A tryptophan in the midst of several arginines marks the binding site on the target, a bacterial DUF559 domain-containing protein. The mutants below are variants of a 94-residue minibinder directed at this site. All structures and effects come from computation, not from experiment.

Target sequence: MQRKWIFARKLRNEATDAEQHLWRYLRREQLAGFKFRRQYPIAGYIVDFVCLSARLVLELDGGQHLDALSYDIKRTQALESEGYRVLRFWNDDVLLRREAVLEEVLRHLPRGDEGG

Starting binder: SARAERLDRLRAFLLVKAYALFDERFPGRDDVDFQLLPDVEGGTLTAKFYVGKSDDPVIERTYTADEVEAIIADPSGAELRALLARLDAIRRAR

Computed backbone of the complex, before any changes:
Amino acid sequence: MQRKWIFARKLRNEATDAEQHLWRYLRREQLAGFKFRRQYPIAGYIVDFVCLSARLVLELDGGQHLDALSYDIKRTQALESEGYRVLRFWNDDVLLRREAVLEEVLRHLPRGDEGG
Amino acid sequence: SARAERLDRLRAFLLVKAYALFDERFPGRDDVDFQLLPDVEGGTLTAKFYVGKSDDPVIERTYTADEVEAIIADPSGAELRALLARLDAIRRAR
Repeated sequence: MQRKWIFARKLRNEATDAEQHLWRYLRREQLAGFKFRRQYPIAGYIVDFVCLSARLVLELDGGQHLDALSYDIKRTQALESEGYRVLRFWNDDVLLRREAVLEEVLRHLPRGDEGG
Repeated sequence: SARAERLDRLRAFLLVKAYALFDERFPGRDDVDFQLLPDVEGGTLTAKFYVGKSDDPVIERTYTADEVEAIIADPSGAELRALLARLDAIRRAR
């Protein structure tokens, strides 16, 4: 009985921890000079992180049940209809494999050699 | 739950209003930040404001859902503007 409530609370705590860990590396334009914002409203949703200039949204996920998956699909479609690309990462990946997460984010930011 | 859904909606509305005023006050700045953290079990939202690289907030205020609703409903934005003015003063004093 109590495992369901403890599990749900653990997932919420891990999401807060993962958000704070990733933000330390995104804030103050540390990632290739791109400005990220956190908890930013777009298309009726509050996204975990966004780089507005690159139209790149980052979403952290705690591994919820399948019914949360349909909400995630609808959320992603709404953001994409506004011109945003959405990258999703598991909270565990952020907490345990942060460098790989940052490398994947960098791959989706504009490169300085994209001249016309 | 209905309480969790209400708090989530209020947080979303408050973030929209807060970011509008934040961007007005701090256009293009990267040395100030804020976040809005829910406590669903307590029915509160905590606003934390930061200057620089420190992980310690320089301003921290906790609001009940009813207080958040009143803040959102105030067209002057007085509470949010007062917090942002305090943040700006702290930023400039450093």

Each mutation is made in the parent sequence, meaning the best binder design so far, and is judged against it.

## Mutant 1: p.Gly52Val

Gly52, in a binder loop, lightly brushes target Arg28. In the presence of p.Gly52Val, predicted binding appears diminished. The mutant cannot be placed reliably on the target, so its contacts are unknown. The loop may need glycine's small size or backbone freedom.

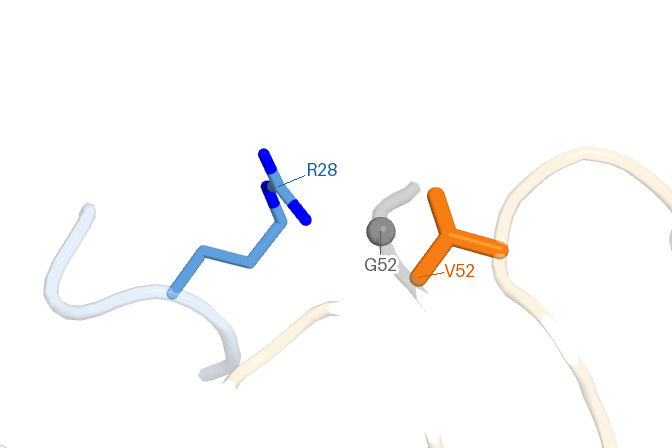
The p.Gly52Val site beside target Arg28, with the old residue in gray, the new in orange and the target in blue. Here and below, any dashes link polar atoms that lie close in one sampled model; the text goes by what most predictions agree on, which may be fewer bonds.

## Mutant 2: p.Asp33Glu

Asp33, on the binder's first strand, rests against target Trp23, hydrogen-bonds to it and forms a salt bridge with target Arg38. Upon p.Asp33Glu, the complex is predicted to form less readily. No dependable arrangement emerges. Since the charge is conserved, the extra methylene probably misplaces the carboxylate.

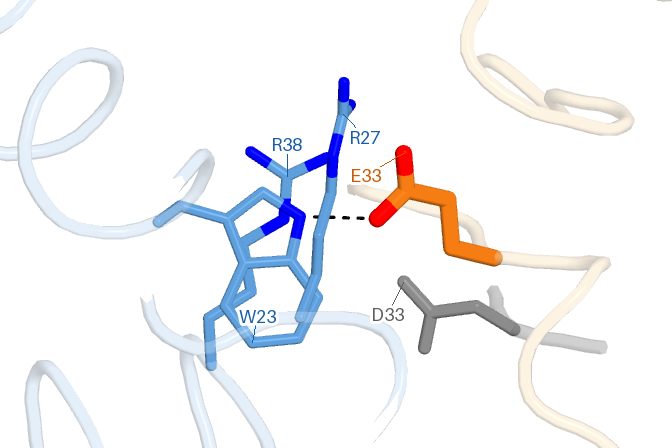
The p.Asp33Glu site with target Trp23, Arg27 and Arg38.

## Mutant 3: p.Asp23Asn

Asp23, on the binder's first helix, forms a salt bridge with target Arg37. Provided p.Asp23Asn is present, the binder's hold is expected to stay about the same. Asparagine hydrogen-bonds to the same arginine, suggesting that a neutral partner of similar length suffices. The mutation is not kept.

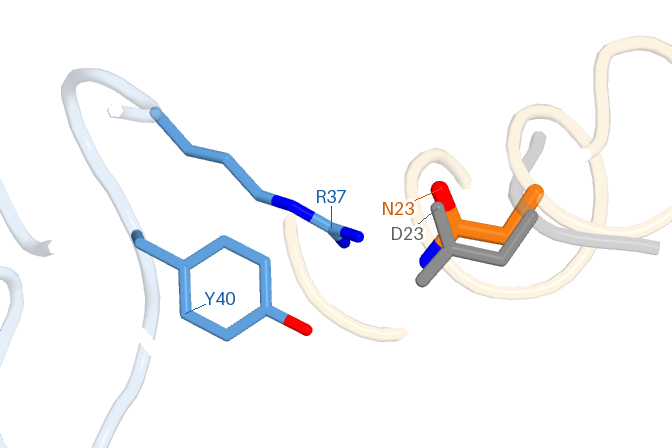
The p.Asp23Asn site with target Arg37 and Tyr40.

## Mutant 4: p.Tyr19Leu

Tyr19, on the same binder helix, hydrogen-bonds to the backbone of target Arg38 and lies against target Tyr40. Checked in silico, p.Tyr19Leu looks like a downgrade. The mutant has no convincing docked position, perhaps because leucine offers neither the ring nor the hydrogen bond.

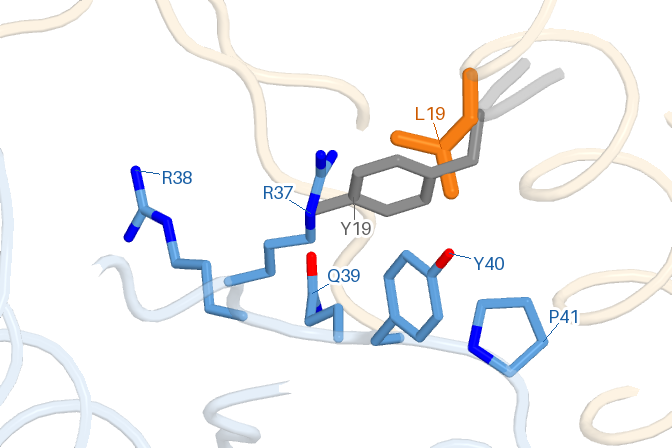
The p.Tyr19Leu site with target Arg37 through Pro41.

## Mutant 5: p.Asp23Gln

Glutamine now replaces binder Asp23, the salt-bridge partner of target Arg37. In the presence of p.Asp23Gln, modelled binding appears diminished, and the new contacts are uncertain. Because the equally neutral asparagine is tolerated, added length is a likelier cause than lost charge.

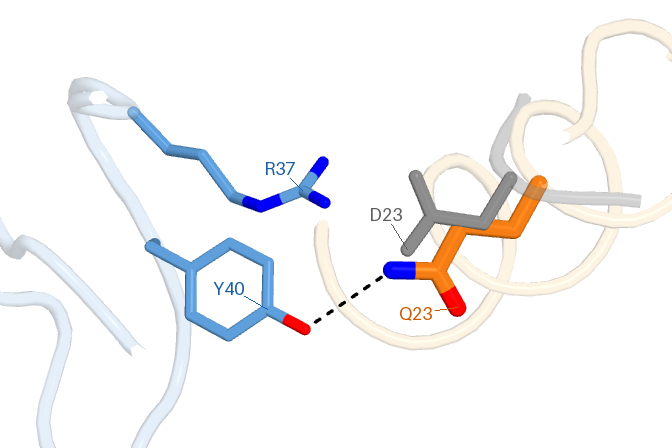
The p.Asp23Gln site with target Arg37 and Tyr40.

## Mutant 6: p.Asp33Trp

A large aromatic residue replaces binder Asp33, which engages target Trp23 and Arg38. Upon p.Asp33Trp, the complex is predicted to form less readily, and its geometry is unresolved. Together with the glutamate mutant, this suggests a preference for a short acidic side chain.

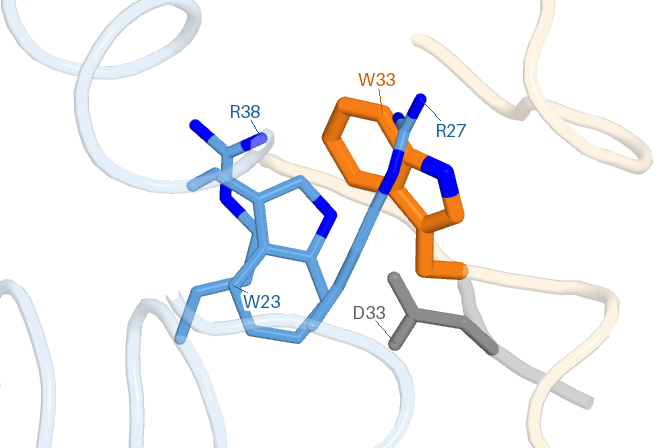
The p.Asp33Trp site with target Trp23, Arg27 and Arg38.

## Mutant 7: p.Ala12Thr

Ala12, on the binder's first helix, sits against target Ile46. Provided p.Ala12Thr is present, the binder's hold is expected to tighten greatly. Threonine itself only grazes target Pro41 and Ile46, but binder Arg11 now meets Ile46 and binder Leu15 meets Pro41. The branched side chain may therefore act indirectly, by changing how the helix is seated. This mutant becomes the parent sequence.

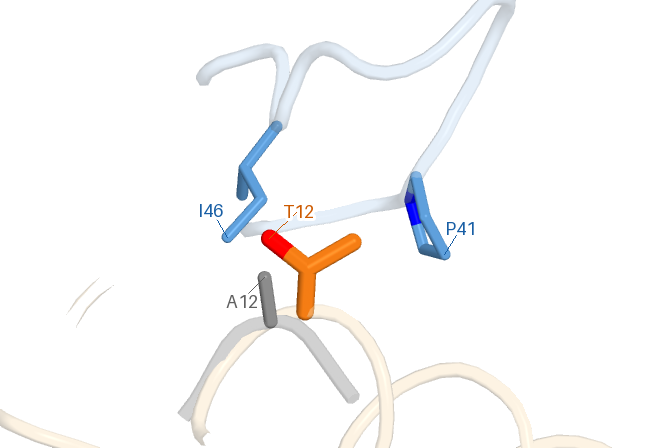
The p.Ala12Thr site with target Pro41 and Ile46.

## Mutant 8: p.Glu41Ser

In this parent sequence, loop residue Glu41 makes only glancing contact with target Trp5. Checked in silico, p.Glu41Ser looks about neutral. Serine finds no lasting partner, although binder Thr12 settles against target Ile46. The position seems peripheral, and Glu41 stays.

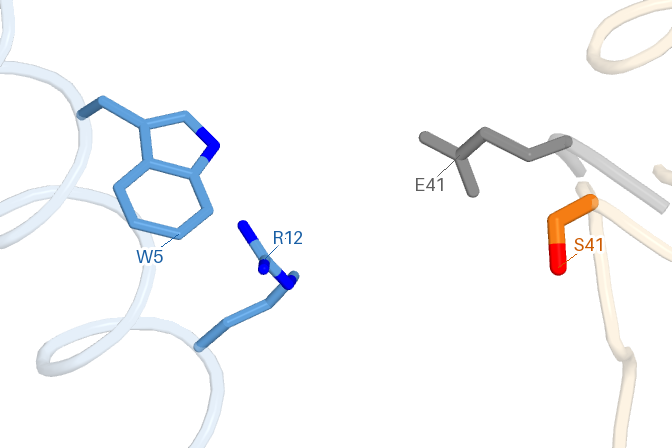
The p.Glu41Ser site with target Trp5 and Arg12.

## Mutant 9: p.Asp55Asn

Asp55, in a binder loop, hydrogen-bonds to target Gln20 and forms salt bridges with target Arg24 and Arg27. In the presence of p.Asp55Asn, predicted binding appears diminished. Asparagine scarcely engages either arginine, and new contacts from binder Thr12 and Gly52 do not compensate. As the shape is nearly conserved, the negative charge is probably what matters.

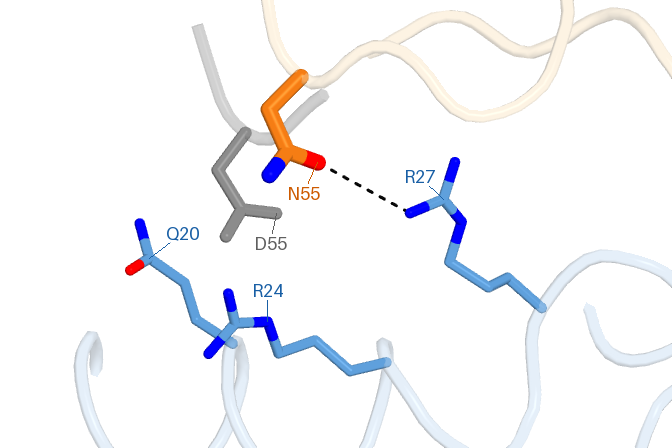
The p.Asp55Asn site with target Gln20, Arg24 and Arg27.

## Mutant 10: p.Leu36Ile

Leu36, on the binder's first strand, has no stable target contact in the parent sequence. Upon p.Leu36Ile, the complex is predicted to form more readily. The isoleucine backbone hydrogen-bonds to target Gln39, as leucine's does in the starting binder. Beta-branched residues favor extended conformations, so isoleucine may steady the strand for this bond. The mutation joins p.Ala12Thr in the parent sequence.

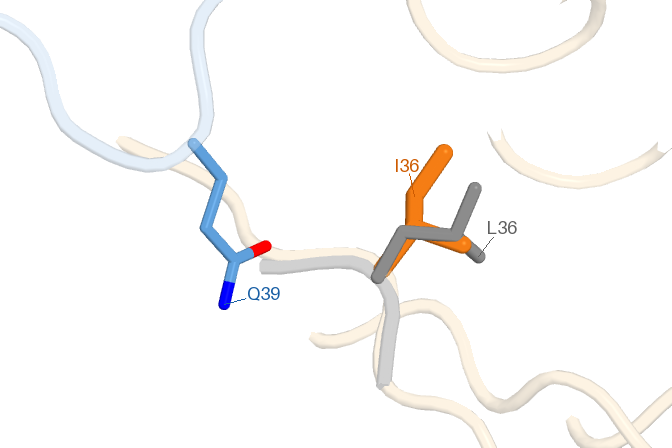
The p.Leu36Ile site with target Gln39.

## Mutant 11: p.Leu15Thr

Leu15, on the binder's first helix, covers target Pro41 and Ile46. Provided p.Leu15Thr is present, the binder's hold is expected to loosen. Threonine reaches only Pro41, and binder Asp33 loses its hydrogen bond to target Trp23. Spanning this hydrophobic patch seems to require a longer nonpolar side chain.

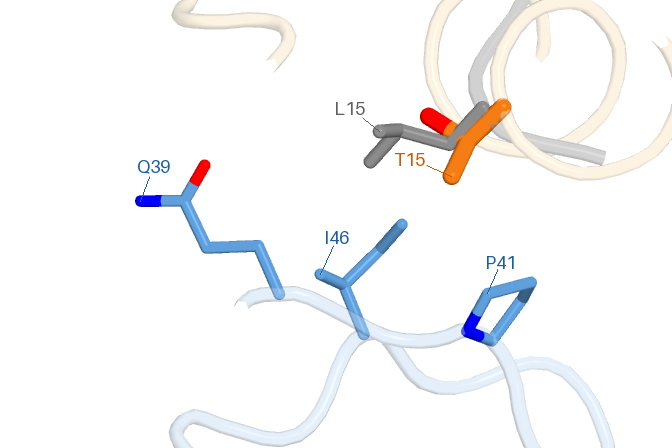
The p.Leu15Thr site with target Gln39, Pro41 and Ile46.

## Mutant 12: p.Ser54Arg

Ser54, in a binder loop, has marginal contact with target Arg27. Checked in silico, p.Ser54Arg looks like a downgrade. Arginine's contact is equally faint, so the contacts do not explain the result. Repulsion from the arginine-rich target surface is one possibility.

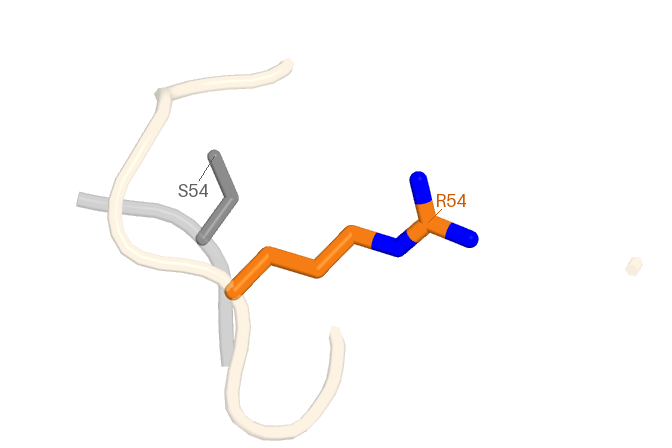
The p.Ser54Arg site, with no target residue near enough to be drawn.

## Mutant 13: p.Tyr19Ala

Binder Tyr19 now nestles against target Arg37, Tyr40 and Pro41 while bonding to the backbone of target Arg38. In the presence of p.Tyr19Ala, predicted binding appears greatly diminished. No reliable complex results, presumably because a methyl group replaces neither the packing nor the hydrogen bond.

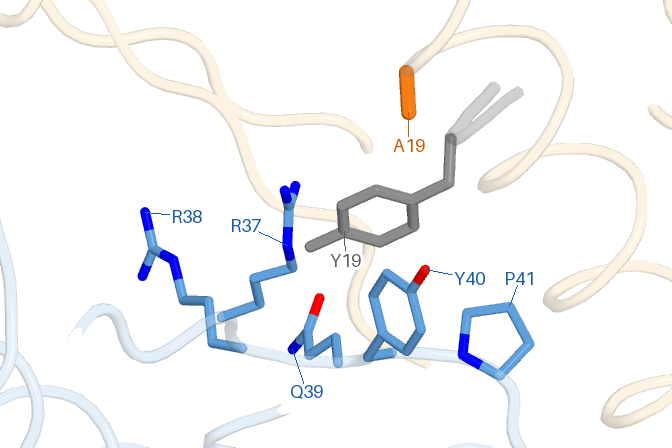
The p.Tyr19Ala site with target Arg37 through Pro41.

## Mutant 14: p.Asp39Asn

Asp39, on the binder's first strand, just reaches target Asn13. Upon p.Asp39Asn, the complex is predicted to form about as readily. Asparagine brushes target Arg12 instead. This charge apparently contributes little, and the parent sequence is unchanged.

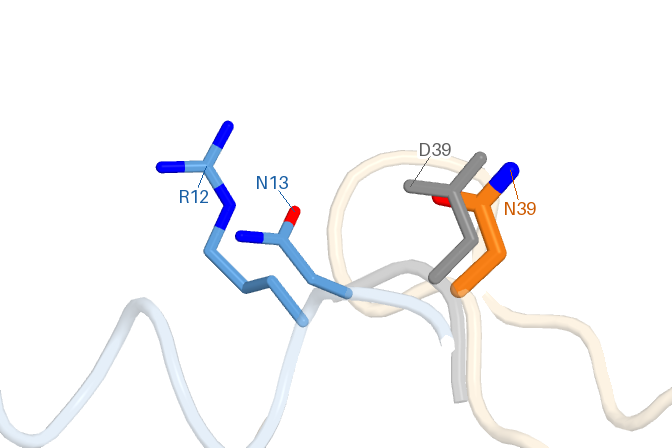
The p.Asp39Asn site with target Arg12 and Asn13.

## Mutant 15: p.Pro38Ser

The neighboring binder residue, Pro38, leans on target Asn13. Provided p.Pro38Ser is present, the binder's hold is expected to remain much the same. Serine skims target Arg12, binder Asp30 gains a backbone hydrogen bond to target Arg28, and binder Arg11 leaves target Ile46. These shifts may cancel, and Pro38 is retained.

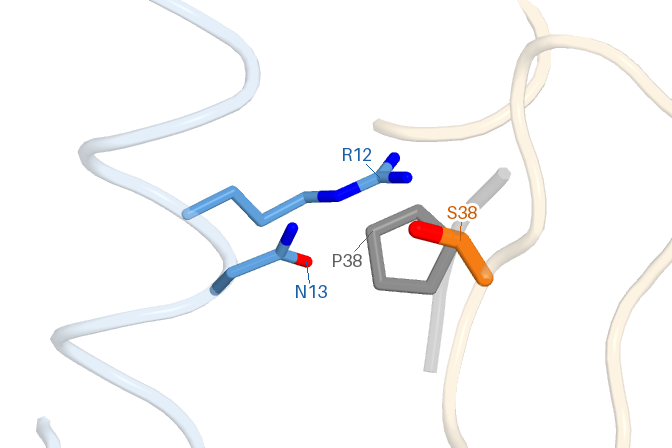
The p.Pro38Ser site with target Arg12 and Asn13.

## Mutant 16: p.Thr12Ser

In the current parent sequence, helix residue Thr12 rests on target Ile46. Checked in silico, p.Thr12Ser looks like a step down. Serine hardly reaches target Pro41 and Ile46, and binder Tyr19 loses contact with Pro41. Both serine and alanine rank below threonine, which points to its branching methyl group more than to the hydroxyl alone.

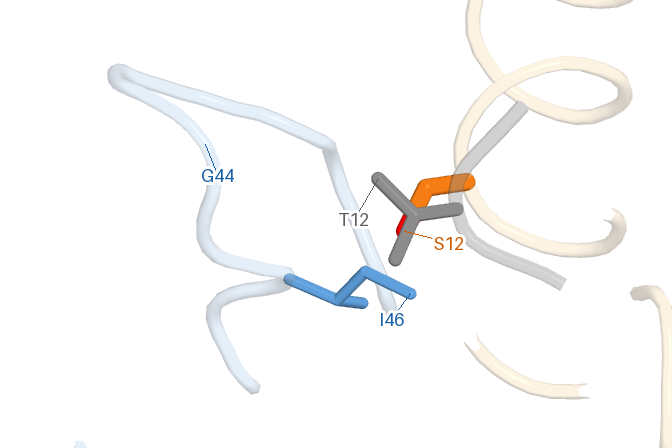
The p.Thr12Ser site with target Gly44 and Ile46.

## Mutant 17: p.Tyr19Leu

Leucine again replaces Tyr19, now in a binder carrying Thr12 and Ile36, where the tyrosine contacts target Arg37, Arg38, Tyr40 and Pro41. In the presence of p.Tyr19Leu, modelled binding appears greatly diminished. The mutant again lacks a trustworthy placement, suggesting that hydrophobic bulk alone is insufficient here.

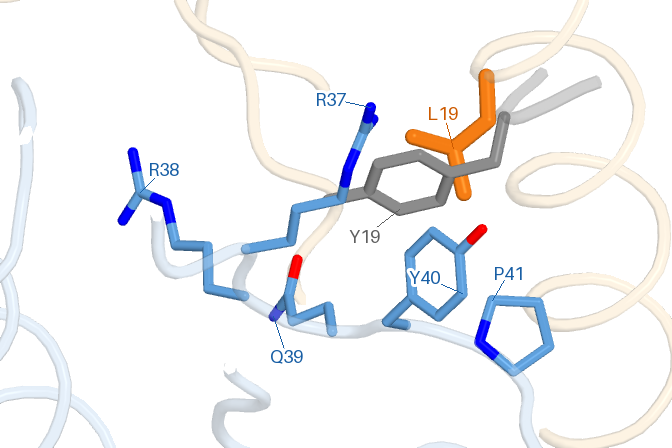
The p.Tyr19Leu site with target Arg37 through Pro41.

## Mutant 18: p.Tyr19Asn

A small amide replaces binder Tyr19, removing the ring that lies against target Arg37, Tyr40 and Pro41 and the hydroxyl available to the Arg38 backbone. Upon p.Tyr19Asn, the complex is predicted to form more readily.

Asparagine hydrogen-bonds to target Arg37 and the backbone of target Gln39 while still touching Tyr40 and Pro41. Binder Phe22 now meets target Arg37, and binder Asp23 and Asp30 gain hydrogen bonds to target Tyr40 and Arg28, respectively, although binder Arg11 and Leu15 lose contacts. Unlike leucine and alanine, both tyrosine and asparagine have side chains that can bond to the target backbone. That ability is probably the requirement, and the shorter residue may let this part of the helix approach more closely. This mutant becomes the parent sequence.

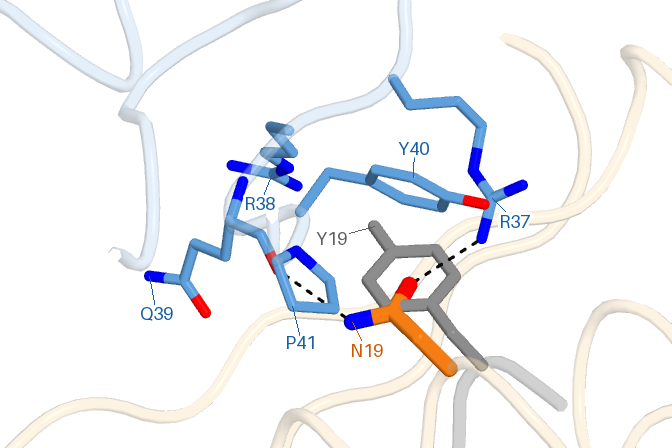
The p.Tyr19Asn site with target Arg37 through Pro41.

## Mutant 19: p.Arg29Val

Arg29, in a binder loop, hydrogen-bonds through its backbone to target Lys35. Provided p.Arg29Val is present, the binder's hold is expected to stay about the same. Valine keeps the bond, which plausibly depends little on the side chain, although binder Asp30 loses its contacts with target Arg28. The mutation is not carried forward.

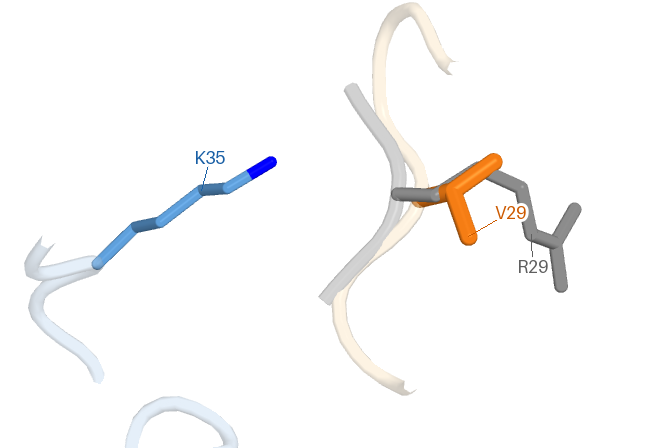
The p.Arg29Val site with target Lys35.

## What the target asks of a binder

The best design overall is mutant 18, p.Ala12Thr/p.Tyr19Asn/p.Leu36Ile. It is predicted to bind far better than the starting binder, and its interface is modelled with confidence.

Final sequence: SARAERLDRLRTFLLVKANALFDERFPGRDDVDFQILPDVEGGTLTAKFYVGKSDDPVIERTYTADEVEAIIADPSGAELRALLARLDAIRRAR

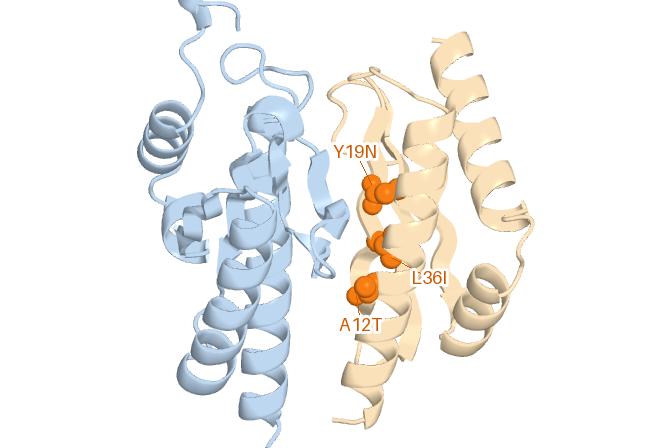
The final complex, with the target in pale blue, the binder in pale orange and the side chains that differ from the start as orange spheres.

On the binder's first helix, the predictions favor threonine at position 12 and leucine at 15 against target Ile46, with the untested Val16 resting on target Pro41. Position 19 does best with a side chain that hydrogen-bonds to the target backbone, asparagine ahead of tyrosine. Position 23 suits a short polar partner for target Arg37, either aspartate or asparagine.

In the binder's strand and loops, they favor aspartate at 33 for target Trp23 and Arg38, isoleucine at 36 with its backbone bonded to target Gln39, glycine at 52, and a negative charge at 55 for target Arg24 and Arg27. Binder positions 29, 38, 39 and 41 tolerate the substitutions tried.

The predictions argue against smaller side chains at binder positions 12 and 15, leucine or alanine at 19, and longer side chains at 23 and 33. They also disfavor valine at 52, arginine at 54 and a neutral amide at 55, all in the loop that faces the target's arginines.